# Side-chain recognition between a minibinder and YbeY

The target was the endoribonuclease YbeY from Cyanophyceae.

Target sequence: MVPQVEVWLQVAPCQVPQITTEDWQHWFQVWIGTLGITLSPIHQYELGLQLIDDAGIQRLNAAYRHQDTATDVLAFAALEAGLPPADLLRQEPLYLGDIIISLDTAACQARAQGHSLTQEVLWLASHGLLHLLGWDHPNDERLIKMLEQQEKLLVRIGWSG

Starting minibinder: MSRMEYLVFVVRNQYGLEAEYLSREALELIERFLAAAARGDERSVTELYRELRALVRREQRAQ

Predicted complex (target, then binder):
């Protein structure tokens, strides 16, 4: 299956991974295909991706989650509102939501774990995608399953952990 | 949900989250879109939504 994924990319002017919009679109396409997602009858999806600093993600966390803290990744799942009406679903890409990643926190985590920044950003993006698709980890069992799925996603794009 | 409700949701959610990166022109389109939605003008809502998406995509490519 070859889904198409449009990525609306924003990168703040800071330490930036060598990843293009085309790279992101390819990787999300591989991931959606790997997950077997068939929510779009036209096999077209879109999502927002922001790679920003701690201050930026903290402002979004405060404004939309009412938590005045920095974090590594936020995911705003559009599917929580339900699927669009059938006529829109057949005519337009399915908007999955937005993934917001702090490059500052990702860099710290990459150094702490011995990973490249790129590898850490991909890990966080895969985590965000699973959240957009309705995955959650309220307990350890669910968390382990989610982490195992993330490992599979990274392997599929040539990144092993 | 209805077509109008869905389009309003997408505009509020996606472009609210991206507001810091939107041009003044995009923000003005969003205001016009929301005003049309508030008065139930489905034709204008649809047209403004398409204009907004086209503008944002064009500005994304210029980055």
């Amino acid at each position: 299956m070859v889904p198409q994924v449009e990525v609306w990319l924003q990168v703040a002017p800071c330490q930036v991974p060598q990843i293009t919009t085309e790279d992101w679109q390819h990787w999300f396409q591989v991931w959606i295909g790997t997950l077997g997602i068939t929510l779009s009858p036209i096999h077209q999806y879109e999502l927002g991706l922001q790679l920003i600093d701690d201050a930026g993600i903290q402002r979004l966390n405060a404004a939309y989650r009412h938590q005045d803290t920095a974090t590594d990744v936020l995911a705003f799942a559009a599917l929580e509102a339900g699927l669009p009406p059938a006529d829109l679903l057949r005519q337009e890409p399915l908007y999955l939501g937005d993934i917001i990643i702090s490059l500052d926190t990702a860099a710290c985590q990459a150094r702490a774990q011995g990973h490249s920044l790129t590898q850490e950003v991909l890990w966080l993006a895969s985590h965000g995608l699973l959240h957009l698709l309705g995955w959650d980890h309220p307990n350890d069992e669910r968390l382990i399953k989610m982490l195992e799925q993330q490992e599979k996603l990274l392997v599929r794009i040539g990144w092993s952990g | 949900m209805s077509r109008m409700e869905y389009l309003v949701f997408v505009v509020r959610n996606q472009y609210g989250l991206e507001a810091e990166y939107l041009s003044r022109e995009a923000l003005e389109l969003i205001e016009r879109f929301l005003a049309a939605a508030a008065r139930g003008d489905e034709r204008s809502v649809t047209e403004l939504y398409r204009e907004l998406r086209a503008l944002v995509r064009r500005e994304q490519r210029a980055q």

All structures and effects on binding were predicted by computer, and none was measured.

## The strands around target Trp8 and Gln10

In silico, R57Y made little difference to affinity. Arg57, in helix 3 of the binder, had formed salt bridges with the target's strand residues Glu6 and Glu46, whereas tyrosine simply lay against Glu6. A positive charge therefore seemed dispensable here, at least with a large neutral side chain in its place. The starting sequence remained the working design.

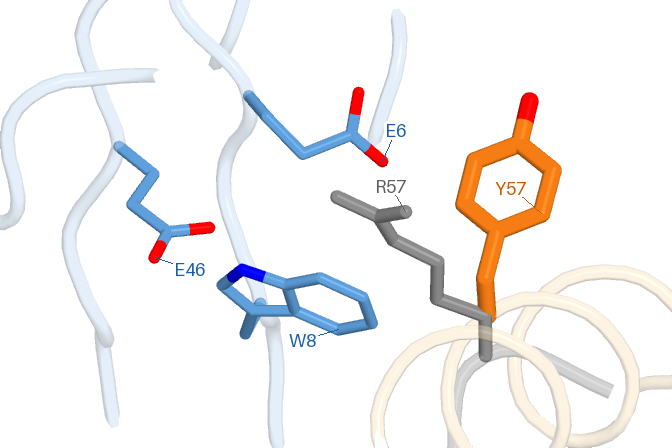
R57Y beside target Glu6, Trp8 and Glu46, with the old side chain in gray, the new one in orange and the target's residues in blue. In every panel, a dashed line is a polar contact in that particular model; a bond that most other predictions lack is treated as absent in the text.

What Y21W did to predicted binding was strengthen it. Tyr21, in binder helix 1, had rested on target Gln10, Gln50 and Ile52. Tryptophan kept Gln10, exchanged Ile52 for Val11 and Ala12, and formed a hydrogen bond to Gln50, while binder Arg57 settled against target Trp8. An indole offers a broad face and an NH donor, which may suit this partly polar surface, although the contacts alone did not establish the cause of the gain. The mutant became the working design.

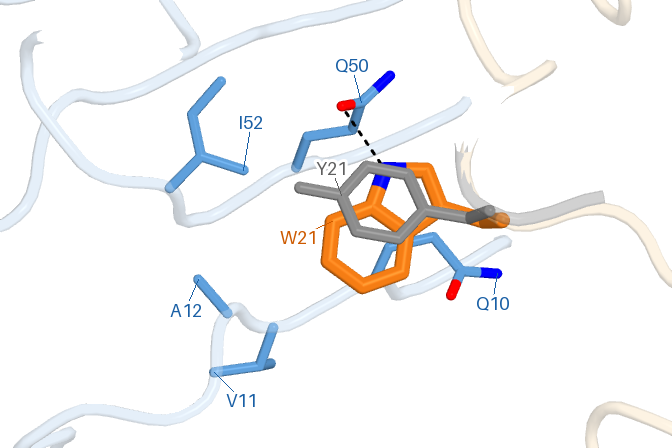
Y21W with target Gln10, Val11, Ala12, Gln50 and Ile52.

With V10E/R57D, affinity was expected to fall sharply, and the binder could no longer be placed reliably on the target. Val10 in binder helix 1 had covered target Tyr95, and Arg57 had touched target Trp8 while pairing with Glu6. One new carboxylate thus replaced a nonpolar contact and the other would have faced a like charge. Either could have done the damage, and neither was kept.

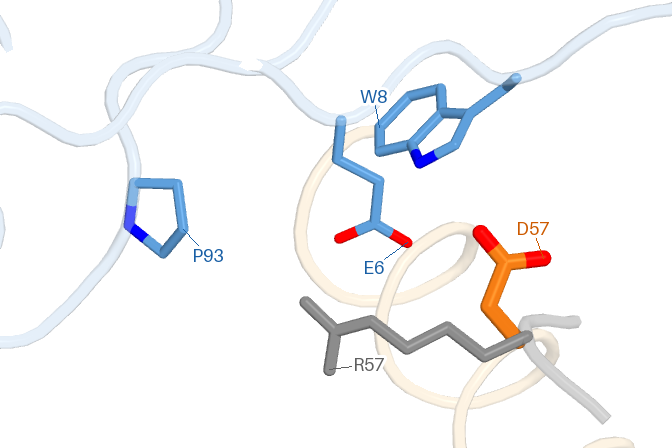
R57D with target Glu6, Trp8 and Pro93.

In the N13L/Q60I mutant, modelled recognition of the target was better. In binder helix 1, Asn13 had hydrogen-bonded to target Tyr95, and leucine leaned instead on Ala78 in a target helix. In helix 3, Ile60 preserved the glutamine's contact with target Trp8 but gave up its hydrogen bond to the Leu9 backbone. Elsewhere, binder Arg50 and Arg53 gained salt bridges to target Glu92, binder Glu18 met target Asp98, and binder Val56 left Trp8.

Exposed hydrogen bonds compete with water, so trading them for nonpolar packing may have been profitable, though the share of each substitution was unknown. Both entered the working design, joining Y21W.

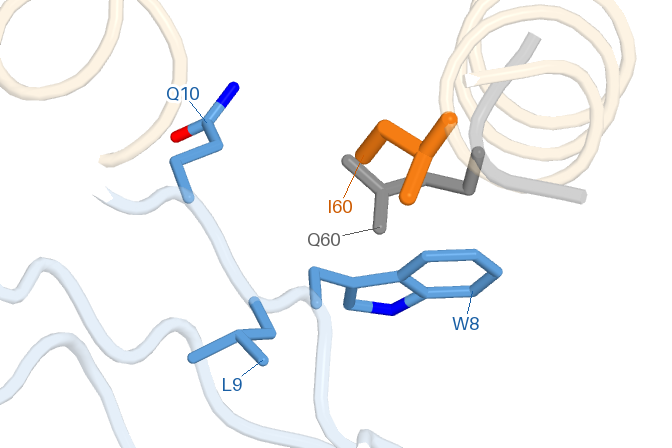
Q60I with target Trp8, Leu9 and Gln10.

## The site at target Phe76 and the flanks of the interface

In silico, L7M/L17A lowered affinity greatly and left no dependable model of the complex. Both positions lay in binder helix 1. Leu7 had touched target Leu88, while Leu17 had nestled among target Tyr64, Phe76 and Asp98, with a backbone hydrogen bond to Gln50. Alanine would leave most of that space empty, a plausible cause of the loss, but its effect could not be separated from that of the methionine. The pair was discarded.

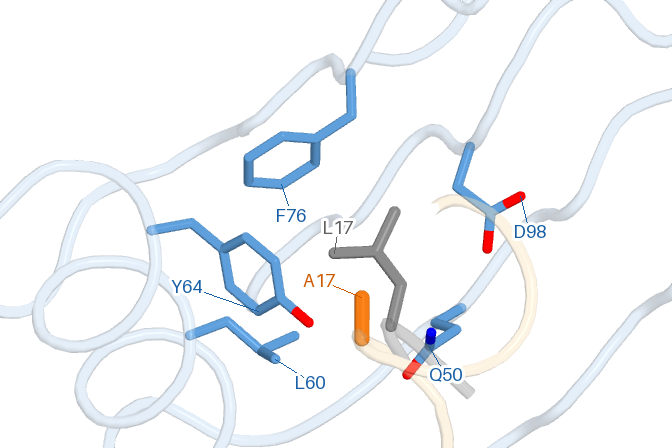
L17A, laid onto the earlier design's pose, with target Gln50, Leu60, Tyr64, Phe76 and Asp98.

The predicted effect of M1I was to weaken binding severely, again without a well-defined bound arrangement. Met1, in the binder's N-terminal loop, had only grazed target Ala81 and Pro85. Such marginal contacts did not explain so large an effect. Methionine was retained.

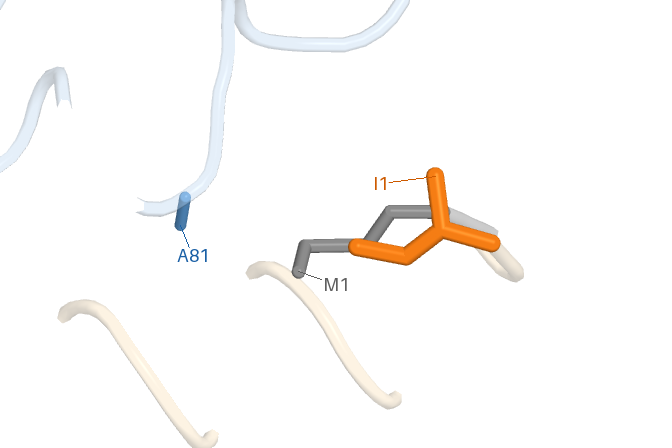
M1I, superimposed on the earlier design's pose, near target Ala81.

With R53L, affinity was expected to decrease. Arg53 in binder helix 3 had formed salt bridges to target Glu46 and Glu92. Leucine lost both and lay against target Trp8, as binder Gln14 and Val56 now did too. The added packing brought no net benefit, but this mutant could not show whether the cost lay in removing arginine or in introducing leucine. The working design kept Arg53.

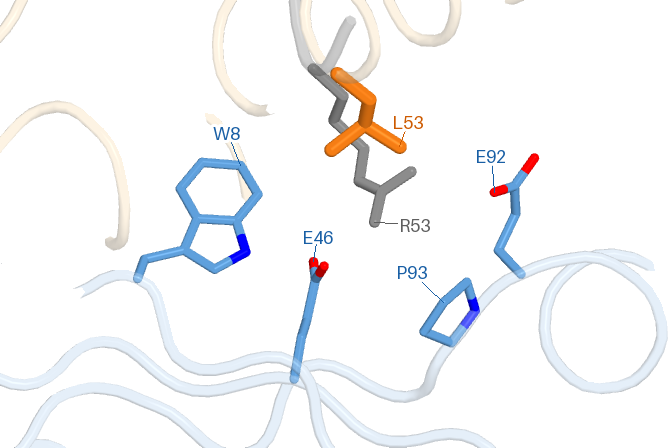
R53L with target Trp8, Glu46, Glu92 and Pro93.

In the L17W mutant, computed recognition was far poorer. The indole reached target Leu60 and Ile100 and hydrogen-bonded to Asp98, but the leucine's contact with Phe76 and its backbone hydrogen bond to Gln50 disappeared. Binder Trp21 also drew away from target Val11. The ring was probably too bulky to sit as leucine had, and it was not adopted.

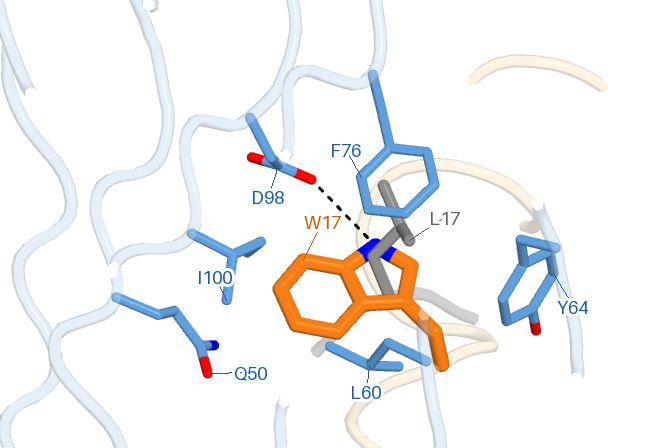
L17W among target Gln50, Leu60, Tyr64, Phe76, Asp98 and Ile100.

In silico, L17K caused a large drop in affinity. Lysine maintained the packing against target Tyr64, Phe76 and Asp98, reached Leu60 and formed a salt bridge with Asp98. However, target Gln50 lost its hydrogen bonds to binder residues 17 and 21. The ion pair presumably could not repay those losses and the cost of drawing a charge out of water into largely nonpolar surroundings. Leu17 stayed.

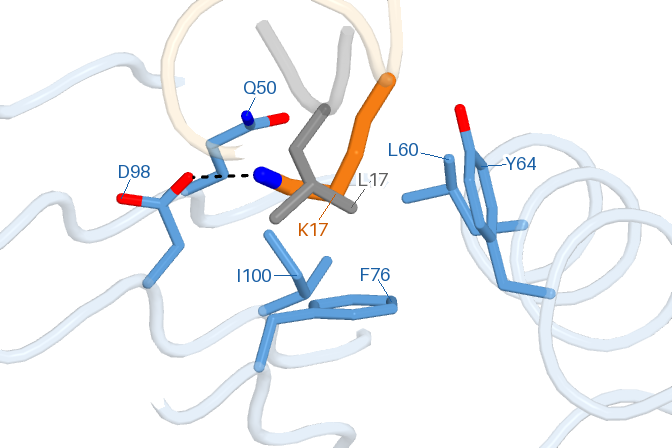
L17K among target Gln50, Leu60, Tyr64, Phe76, Asp98 and Ile100.

## The target's Ala78 to Leu88 segment

What Y6H/R53E did to predicted binding was weaken it drastically, and no credible complex emerged. Tyr6 in binder helix 1 had lain across target Pro84, Pro85 and Leu88, a nonpolar patch that the smaller, more polar histidine might cover less well. Glutamate at binder position 53 would have confronted target Glu46 and Glu92, the arginine's former partners. The two effects could not be told apart, and both substitutions were dropped.

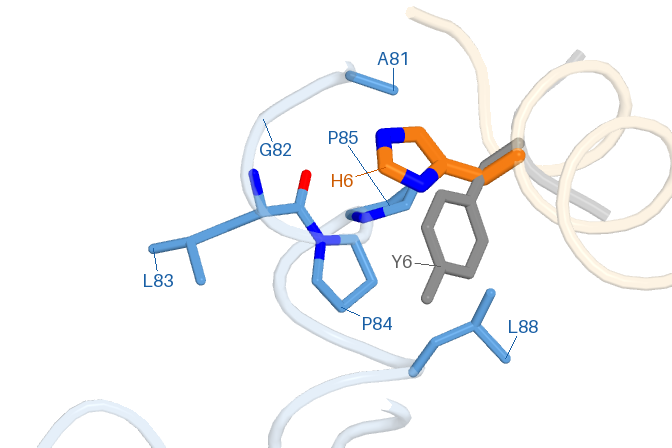
Y6H, laid onto the earlier design's pose, with target Ala81, Gly82, Leu83, Pro84, Pro85 and Leu88.

With F9R/R53M, affinity was expected to decline steeply. Phe9 in binder helix 1 had covered target Ala78 and Ala81, whereas arginine reached only Ala81, whose methyl group offers nothing to a charge. Met53 traded the salt bridges to target Glu46 and Glu92 for contact with Trp8. Binder Arg50 and Arg57 also lost ion pairs, with target Glu92 and Glu6 respectively, and some new packing elsewhere evidently did not compensate. The working design was unchanged.

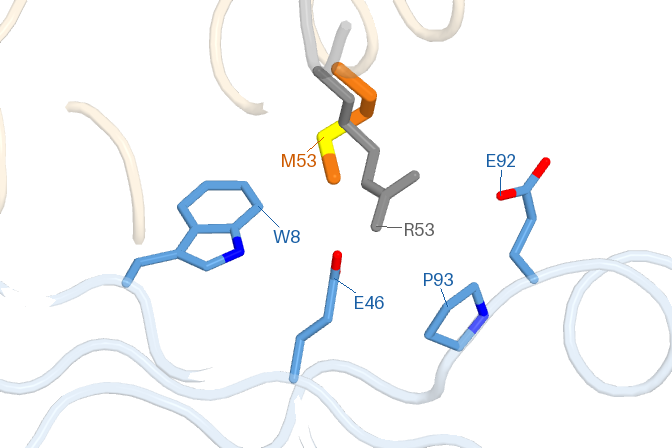
R53M, from the double mutant, with target Trp8, Glu46, Glu92 and Pro93.

In the F9I mutant, predicted recognition was essentially intact. Isoleucine lost target Ala78 and merely brushed Ala81, while binder Tyr15, Arg53 and Val56 took over from Arg57 at target Trp8. Close coverage of the alanines by an aromatic ring thus appeared unnecessary. As the substitution offered no advantage, Phe9 remained.

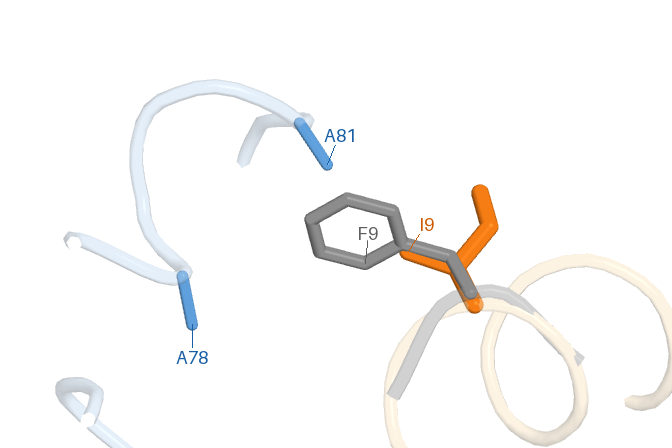
F9I opposite target Ala78 and Ala81.

In silico, R3Y lowered affinity. Arg3, near the start of binder helix 1, had paired with target Asp87 and lain against Leu88. Tyrosine preserved only the Leu88 contact, and binder Leu7 slipped off that same residue. The missing salt bridge was the likeliest cause, apparently outweighing new contacts around target Trp8. The mutant was set aside.

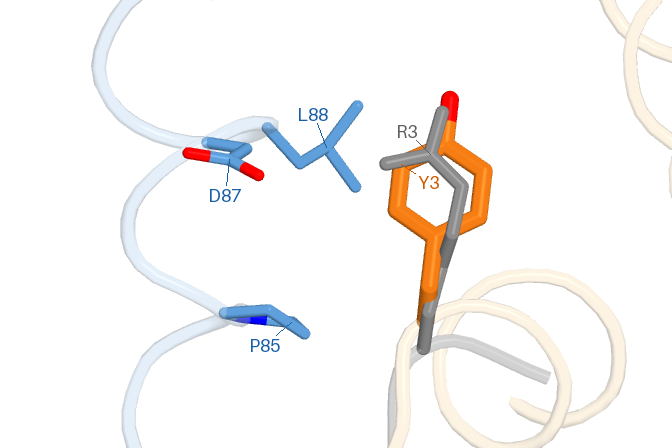
R3Y with target Pro85, Asp87 and Leu88.

## Aromatic and acidic residues across the target's face

The computed effect of L17F was to weaken binding greatly. Phenylalanine retained the leucine's contacts with target Tyr64, Phe76 and Asp98, kept the backbone hydrogen bond to Gln50 and added Leu60. The losses came elsewhere in helix 1, where binder Tyr6, Glu18 and Trp21 parted from target Leu88, Asp98 and Val11 respectively. As with tryptophan, accommodating a ring may have unsettled the rest of the helix, even though the local contacts looked sound. Leucine was again retained.

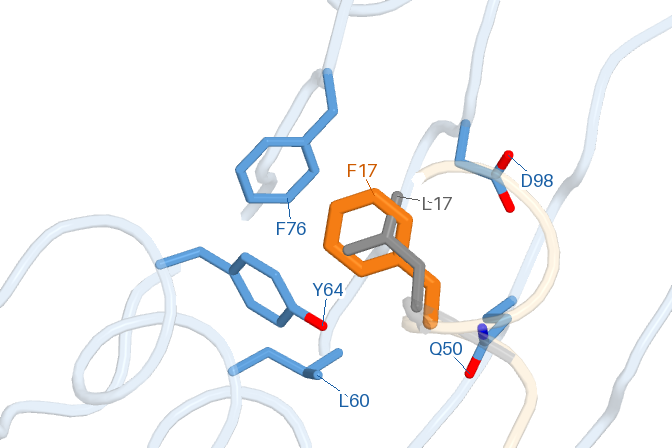
L17F among target Gln50, Leu60, Tyr64, Phe76 and Asp98.

With R53M alone, affinity was expected to stay about where it was. Methionine gave up the salt bridges to target Glu46 and Glu92 and scarcely reached Trp8. Those ion pairs were therefore dispensable, and the penalty for R53L may have owed more to the branched shape of leucine. The result also implicated F9R, alone or in combination, in the decline of F9R/R53M. Arg53 stayed in the working design.

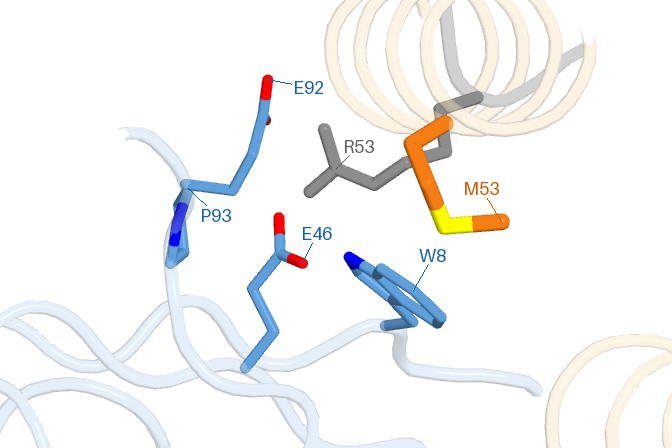
R53M as a single substitution, with target Trp8, Glu46, Glu92 and Pro93.

In the W21F mutant, modelled recognition was largely unchanged. Phenylalanine lacked the hydrogen bond to target Gln50 and returned to the surface that tyrosine had occupied, on Gln10, Gln50 and Ile52. The indole's particular contacts were thus not essential in this background, perhaps because binder helix 3 gained packing on target Trp8 and Glu6. The local contacts did not explain why phenylalanine matched tryptophan when tyrosine earlier had not. Trp21 was kept.

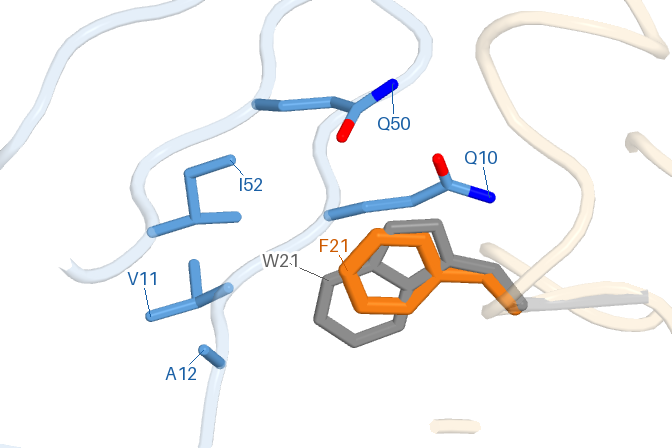
W21F with target Gln10, Val11, Ala12, Gln50 and Ile52.

In silico, F9D/R57W reduced affinity by a wide margin. Aspartate abandoned target Ala78 and Ala81 and found no stable partner. Trp57 lay against target Glu6 and Trp8 without the arginine's salt bridges to Glu6 and Glu46, and binder Arg53 lost its pairing with target Glu92. The earlier tolerance of R57Y cast suspicion on the charge at position 9, but neither substitution was tested alone. Neither was carried forward.

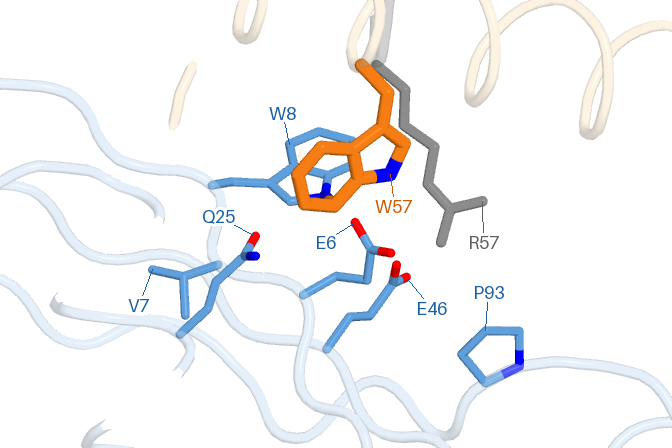
R57W with target Glu6, Val7, Trp8, Gln25, Glu46 and Pro93.

What R3F did to predicted binding was weaken it severely. Phenylalanine lost both the salt bridge to target Asp87 and the contact with Leu88, touching Pro85 instead. Tyrosine had at least held on to Leu88 and had cost less, which suggested that arginine contributed through its aliphatic stem as well as its charge. The binder kept Arg3.

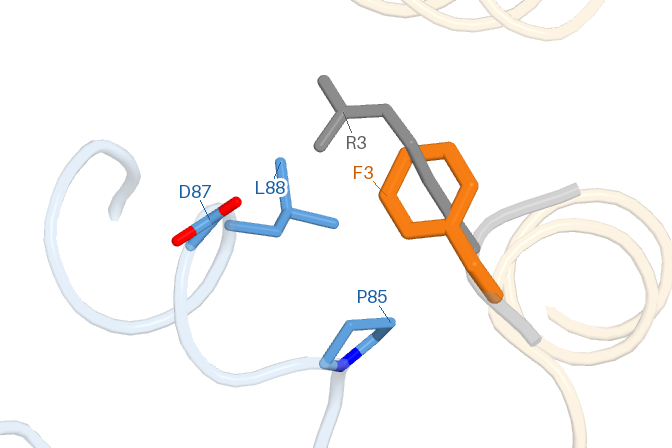
R3F with target Pro85, Asp87 and Leu88.

With Q14R, affinity was expected to increase. Gln14 in binder helix 1 had touched only target Tyr95 in the working design. Arginine kept that contact, extended over Trp8 and formed a salt bridge with Glu46. Binder Tyr15, Arg53 and Val56 also closed on Trp8, although Arg53 released target Glu92 and binder Glu18 stopped packing against target Asp98. A long cationic side chain probably suited this site because it could lie along aromatic rings and still reach a carboxylate. The substitution joined the working design.

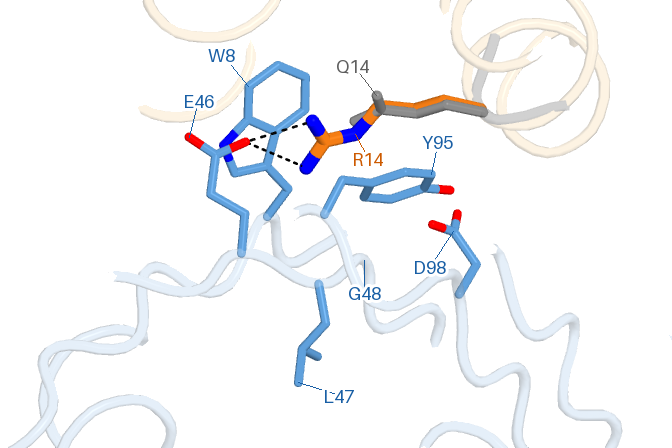
Q14R with target Trp8, Glu46, Leu47, Gly48, Tyr95 and Asp98.

## The interface as a whole

The best design overall was N13L/Q14R/Y21W/Q60I. It was predicted to bind far better than the starting minibinder, and its interface was modelled with confidence.

Final sequence: MSRMEYLVFVVRLRYGLEAEWLSREALELIERFLAAAARGDERSVTELYRELRALVRREIRAQ

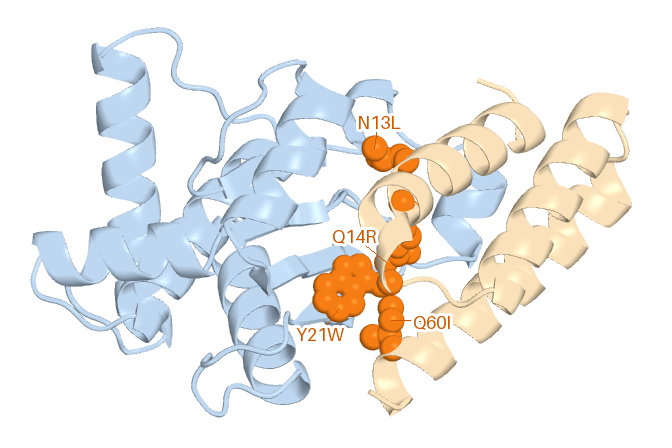
The final complex, with the target in pale blue, the binder in pale orange and the side chains that differ from the start as orange spheres.

The predictions favored a binder whose helix 1 carried leucine at position 17, against target Tyr64 and Phe76, and arginine at position 3, against target Asp87 and Leu88. They also favored Arg14, spanning target Trp8, Tyr95 and Glu46, and tryptophan or phenylalanine at position 21, near target Gln10 and Gln50. Binder position 9 accepted either phenylalanine or isoleucine. Binder Tyr6 and Val10 supplied further packing, although their replacements were tested only in double mutants.

Helix 3 gathered around target Trp8 and offered arginines to the nearby glutamates. Its nonpolar Ile60 was favored jointly with Leu13 in helix 1. Individual salt bridges here seemed less important, since the binder tolerated Met53 or Tyr57.

The predictions argued against aromatic rings at binder positions 3 and 17, lysine at 17, leucine at 53 and, for no evident reason, isoleucine at 1. On the weaker evidence of double mutants, they also discouraged alanine at 17, a charge of either sign at 9, and acidic residues at 10, 53 or 57. On the whole, they favored nonpolar side chains of fitting size on the target's hydrophobic patches, with arginine where such a patch adjoined a carboxylate.